# Interface edits in a minibinder against a Marinobacterium JAB domain protein

The target was a RadC-like JAB domain-containing protein from an unclassified Marinobacterium, possibly a single domain of it. Its site was a largely nonpolar surface formed by two helices and bordered by loops and charged side chains.

Target sequence: MSKFTNQEQQVINAALSVIQNKLSQKNGLALPIEMQNYLRIRLACDKDEWLCAMFMNNQYRMISFQRLFRGPVSVSSFMLRVIARKALELNAAAVVLCQNHIEGDVVPRDEERELAGKVRDALALFSIRLLDHIFVSKKDSYSLAEYELLHLGR

Starting 63-residue minibinder: MSLEEERREAIAKVADMVVRLIRKAAESGDDAVTDADIAELQSLLLHFLKVWFEEEEEERRRQ

Every structure and binding outcome described here came from computational prediction, and none was measured.

In the starting model, the binder's first helix ran along the target from Glu8 to Val18. Its second helix covered target Phe4, Ile12, Ala15, Ile19 and Ile41, and the connecting loop met target Lys22 and Gln25. Each candidate was built from, and compared with, the best design so far, called the reference.

## 1. D30M + W52K

D30M + W52K strengthened predicted binding to the target. In the binder's loop, Asp30 had touched only target Gln25, forming a hydrogen bond. Met30 gave up that bond but lay against target Val18, Asn21, Lys22 and Gln25. On the second helix, Trp52 had contacted target Met1, Phe4 and Cys45, whereas Lys52 kept Phe4 and hydrogen-bonded to the backbone of target Lys3. The wider nonpolar reach of methionine may have helped, although the two edits were not separated. Both were carried forward.

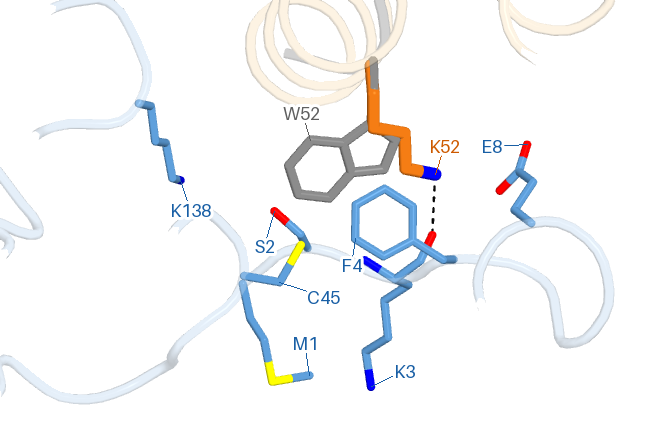
W52K, with the old side chain in gray, the new one in orange and target residues including Met1, Lys3, Phe4 and Cys45 in blue. The close-ups each come from a single predicted structure, whose polar contacts are dashed; the text goes by what most predictions agree on, which may be fewer bonds.

## 2. R7Y + M30I + E56N

Following R7Y + M30I + E56N, the binder was predicted to bind far more weakly. On the first helix, Tyr7 replaced the arginine's salt bridge to target Glu8 with a hydrogen bond and packing. The shorter, branched Ile30 kept target Asn21 and Gln25 but lost Val18 and Lys22. On the second helix, Asn56 lost the glutamate's hydrogen bonds to target Ser2 and the Lys3 backbone. Reduced loop packing was a plausible contributor, but no edit was isolated. The reference was retained.

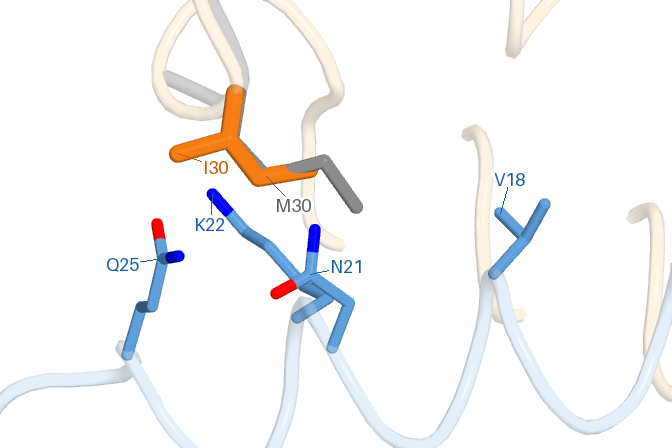
M30I beside target Val18, Asn21, Lys22 and Gln25.

## 3. L41R + F48H

Bearing L41R + F48H, the binder was expected to bind far less strongly. Both positions lay on the second helix, where Leu41 had covered target Ala15, Val18 and Ile19, and Phe48 had met target Phe4, Glu8 and Ile12. The candidate could not be placed reliably on the target, so its contacts were unknown. Introducing a charge and a polar ring into largely hydrophobic patches probably disrupted the interface. Neither edit was kept.

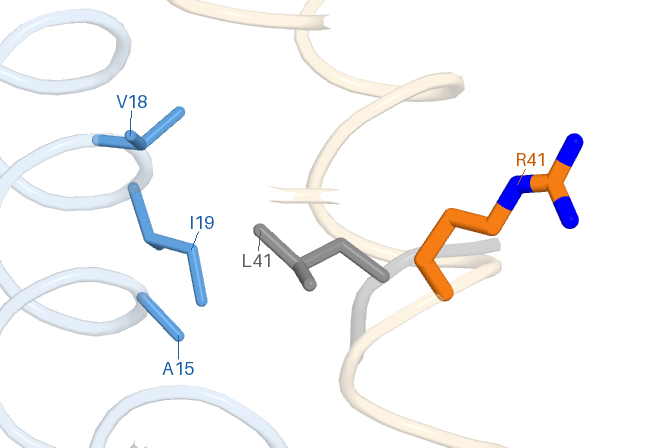
L41R, laid onto the earlier design's pose, with target Ala15, Val18 and Ile19.

## 4. D31E

The D31E candidate was compared with the reference, and its predicted binding was judged about equivalent. This binder loop residue only grazed target Lys22, whether as aspartate or glutamate. The extra methylene preserved the charge and added no contact, and the edit was dropped.

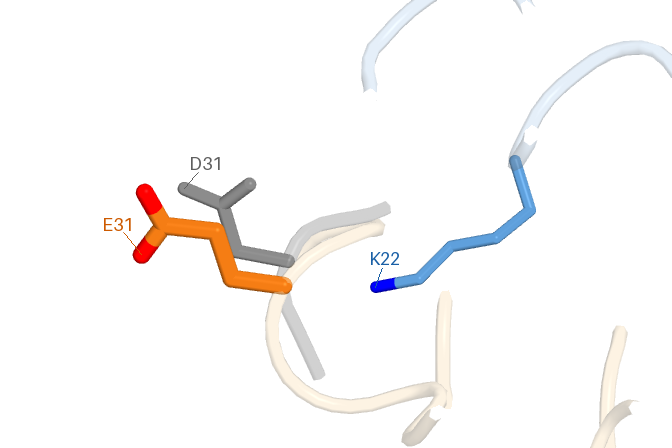
D31E near target Lys22.

## 5. D35H

In models of the complex, the D35H candidate bound more favorably than the reference. Early in the binder's second helix, Asp35 had formed a salt bridge with target Lys26 but also sat near the like charge of target Glu34. His35 lost the bridge, hydrogen-bonded to Glu34 and rested against both it and target Leu31. Binder Ile38 also gained contact with Glu34, while binder Leu49 lost target Ala44. Turning a repulsion into a hydrogen bond, with added packing, probably outweighed the losses. This candidate became the reference.

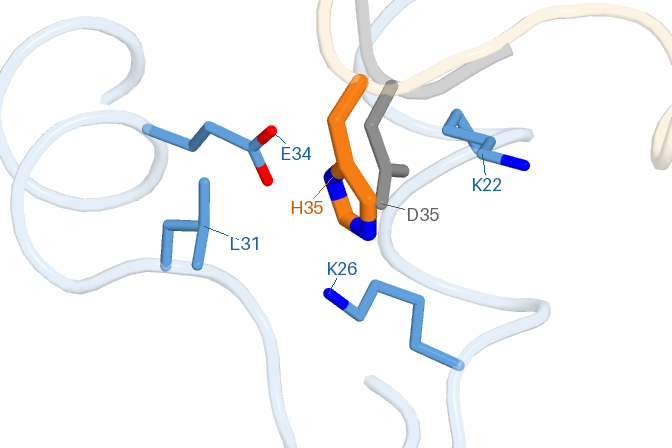
D35H among target Lys22, Lys26, Leu31 and Glu34.

## 6. E56D

E56D left predicted binding essentially unchanged. Late in the binder's second helix, Glu56 had both packed against and hydrogen-bonded to target Ser2. The shorter Asp56 kept only the hydrogen bond, suggesting that the packing mattered little. The reference kept Glu56.

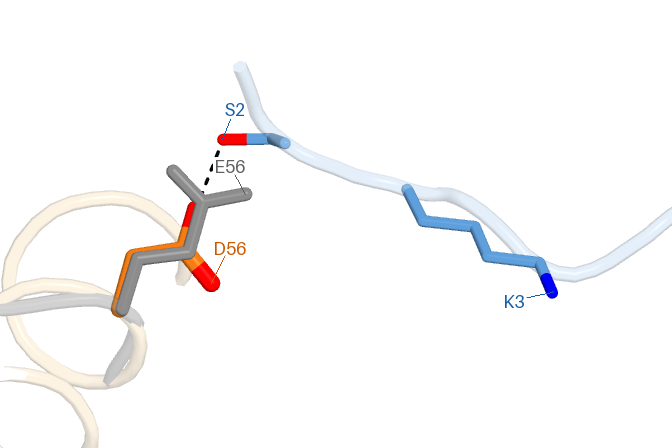
E56D beside target Ser2 and Lys3.

## 7. A15G + R20Y + E56D

Following A15G + R20Y + E56D, the binder was predicted to bind about as strongly as before. On the first helix, Gly15 lost most of the alanine's contact with target Val11, and position 20 made no lasting contact as either arginine or tyrosine. Asp56 this time lost its hold on target Ser2. The lost contacts appeared dispensable, and no edit was adopted.

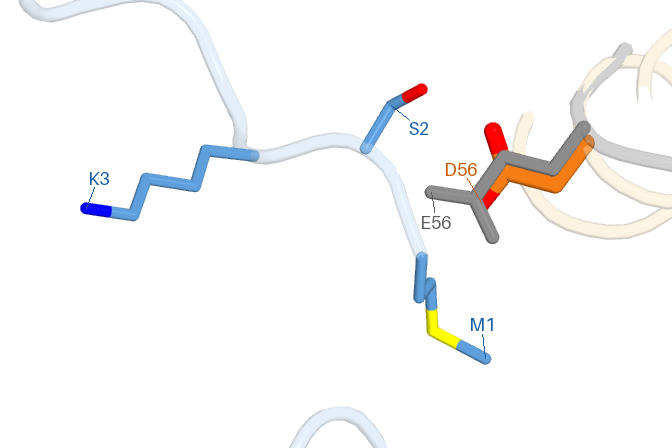
E56D with target Met1, Ser2 and Lys3.

## 8. M30E + F53A

With M30E + F53A, the binder was expected to bind less strongly. In the loop, Glu30 made only a backbone hydrogen bond to target Gln25, giving up the methionine's packing across Val18, Asn21, Lys22 and Gln25. On the second helix, Phe53 had met target Ala44, Cys45 and Lys138, whereas Ala53 scarcely reached Lys138. Each edit removed nonpolar contact, so either could have caused the decline. The reference stood.

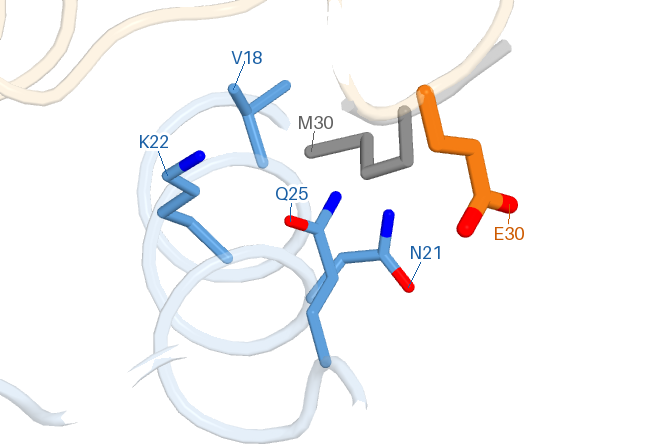
M30E beside target Val18, Asn21, Lys22 and Gln25.

## 9. A15V + I22L + I38Y

Against the reference, the computed binding of A15V + I22L + I38Y was judged comparable. On the first helix, Val15 kept the contact with target Val11, and Leu22 settled against target Val18, which isoleucine had only brushed. On the second, Tyr38 retained target Ile19 and Lys22 and exchanged Glu34 for Val18. Elsewhere, binder Leu45 and Leu49 gained contacts while Ile11, Val18 and Met30 lost some. The changes may have offset one another, and none was retained.

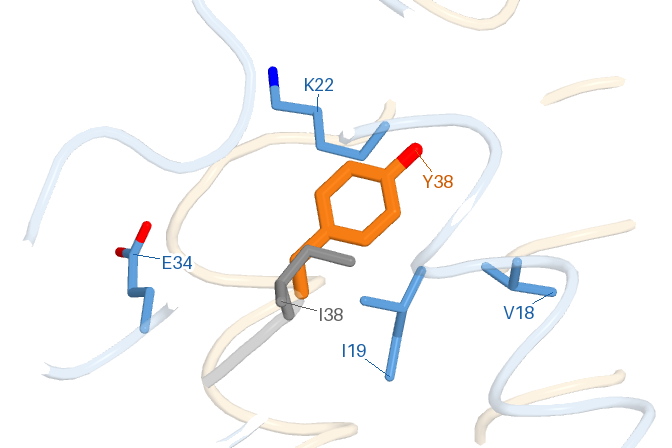
I38Y among target Val18, Ile19, Lys22 and Glu34.

## 10. I11T + L45A + L46Y

In the modelled complex, I11T + L45A + L46Y bound far less favorably than the reference. On the first helix, Thr11 kept target Val11 but lost Glu8. On the second, Ala45 still touched target Ile41, and Tyr46 kept the leucine's contacts with target Asn37, Arg40 and Ile41 while adding a hydrogen bond to Asn37. Binder Gln42 and Lys52 also gained polar interactions, so the contacts did not explain the large decline. Lost hydrophobic bulk at 11 and 45, or a poorly fitting ring at 46, remained possible causes. The edits were discarded.

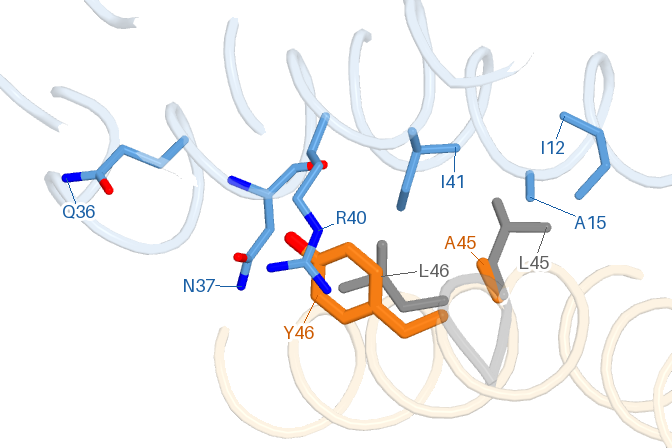
L45A + L46Y with target residues including Ala15, Asn37, Arg40 and Ile41.

## 11. L46V + E56D

L46V + E56D weakened predicted binding. Binder Leu46 had spanned target Asn37, Arg40 and Ile41, but the shorter Val46 reached only Ile41. Asp56 lost the contact with target Ser2. Because E56D alone had been neutral, L46V was the likelier cause, perhaps because valine lacked the reach of leucine. The reference was unchanged.

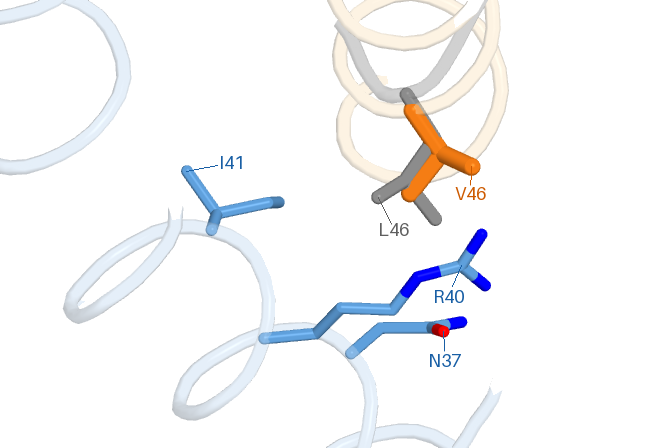
L46V facing target Asn37, Arg40 and Ile41.

## 12. V18A

Following V18A, modelled binding was about as strong as before. On the binder's first helix, Val18 had contacted target Ala14 and Ala15, and alanine kept only Ala15. Binder Ile38 lost target Ile19, while binder Gln42 gained packing against target Glu34. The position appeared to tolerate a smaller nonpolar residue, but the edit was not adopted.

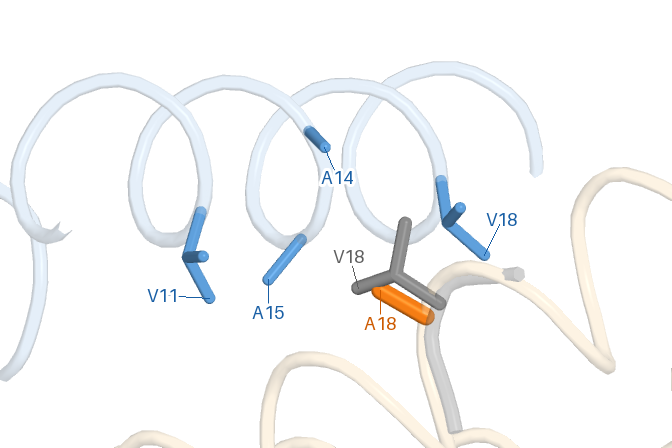
V18A opposite target Val11, Ala14, Ala15 and Val18.

## 13. I11R

Bearing I11R, the binder was predicted to bind with roughly unchanged strength. On the first helix, Arg11 preserved the isoleucine's contacts with target Glu8 and Val11 and added packing and a hydrogen bond to target Gln7. Binder Lys52 gained a salt bridge to target Glu8. The arginine's aliphatic stem probably stood in for isoleucine, while the new polar interactions brought no evident benefit. The reference kept Ile11.

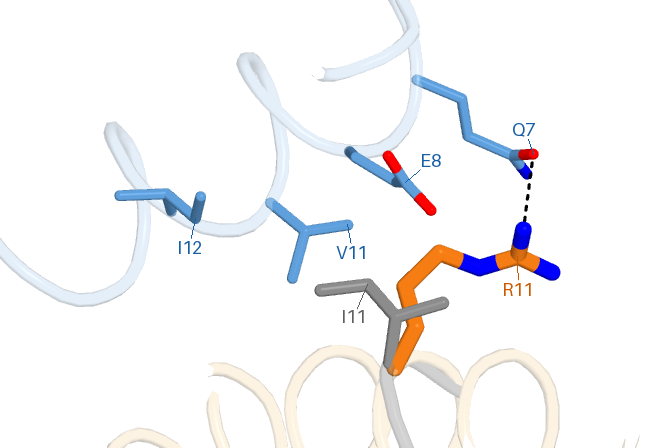
I11R with target Gln7, Glu8, Val11 and Ile12.

## 14. D31N + L41K

The D31N + L41K candidate was assessed against the reference, and its predicted binding was judged far worse. No reliable arrangement of the complex emerged. Binder Asp31 had only skimmed target Lys22 and Gln25, whereas Leu41 had rested on target Ala15, Val18 and Ile19. As in candidate 3, a positive charge on this hydrophobic patch was the likely cause, although neither candidate isolated it. Both edits were dropped.

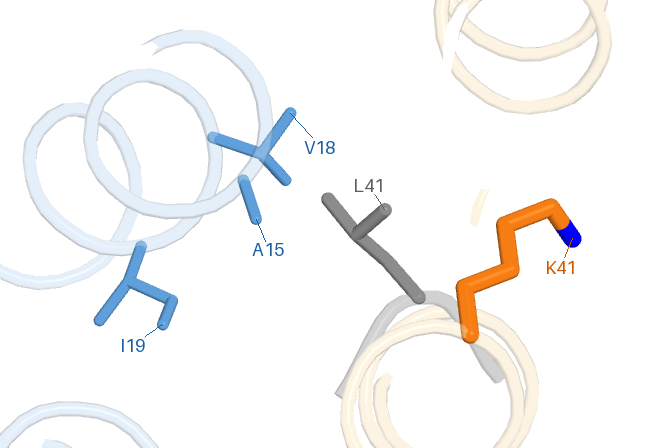
L41K with target Ala15, Val18 and Ile19.

## 15. A39L + L45V + E56D

In models of the complex, A39L + L45V + E56D bound more favorably than the reference. All three edits lay on the second helix. Ala39 had made no lasting contact, but Leu39 reached target Glu34. Val45 kept the leucine's contact with target Ile41, and Asp56 lost the hydrogen bond to target Ser2, only grazing it and Met1. Binder Gln42 gained a hydrogen bond to target Asn37, while Lys52 lost its bond to the target Lys3 backbone. Since E56D alone had been neutral, the gain more plausibly came from added packing at 39, altered fit at 45, or both. All three were carried forward.

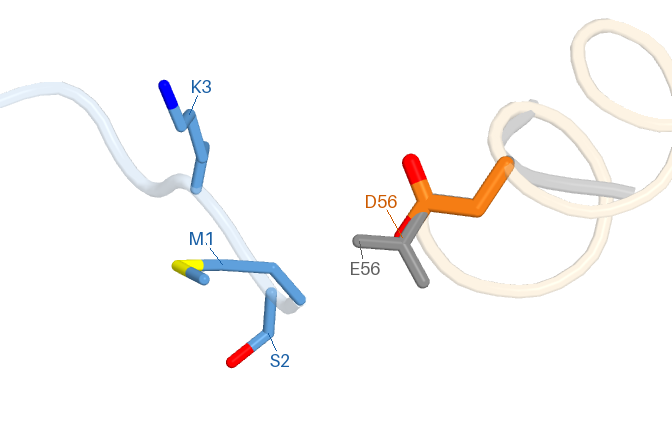
E56D near target Met1, Ser2 and Lys3.

## 16. R7L

R7L left predicted binding about the same. On the first helix, Leu7 lost the salt bridge with target Glu8 and made no persistent contact. Binder Lys52 formed its own bridge to Glu8 and regained its bond to the target Lys3 backbone, which may have compensated. The reference kept Arg7.

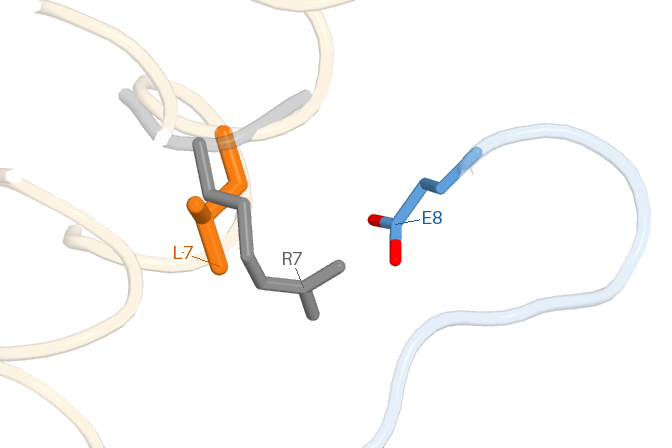
R7L near target Glu8.

## Final design and interface preferences

Candidate 15 was the best design overall. It carried D30M + D35H + A39L + L45V + W52K + E56D, its interface was modelled with confidence, and its predicted binding was far better than that of the starting design.

Final sequence: MSLEEERREAIAKVADMVVRLIRKAAESGMDAVTHADILELQSLVLHFLKVKFEEDEEERRRQ

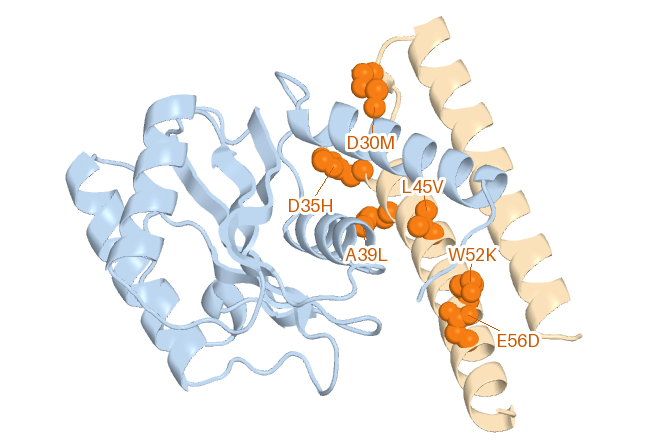
The whole final complex, with the target in pale blue, the binder in pale orange and side chains that differ from the start as orange spheres.

The predictions favored a hydrophobic face on the binder's second helix: Leu41 on target Ala15, Val18 and Ile19, Leu46 across target Asn37, Arg40 and Ile41, and Phe48 on target Phe4 and Ile12. Val45, Leu49 and Phe53 extended that face. Beside target Glu34, histidine was favored over aspartate at binder position 35, the only gain traced to a single edit. A long, flexible Met30 and a nonpolar Leu39 each appeared in favorable combinations. Binder positions 7, 11, 18, 31 and 56 each tolerated a single edit.

The predictions disfavored candidates with a positive charge at binder position 41, valine or tyrosine at 46, or isoleucine or glutamate at 30, and likewise those with histidine at 48 or alanine at 45 or 53. These warnings were inferred from combined edits, but together they favored preserving well-fitted nonpolar side chains and keeping negative charge away from target Glu34.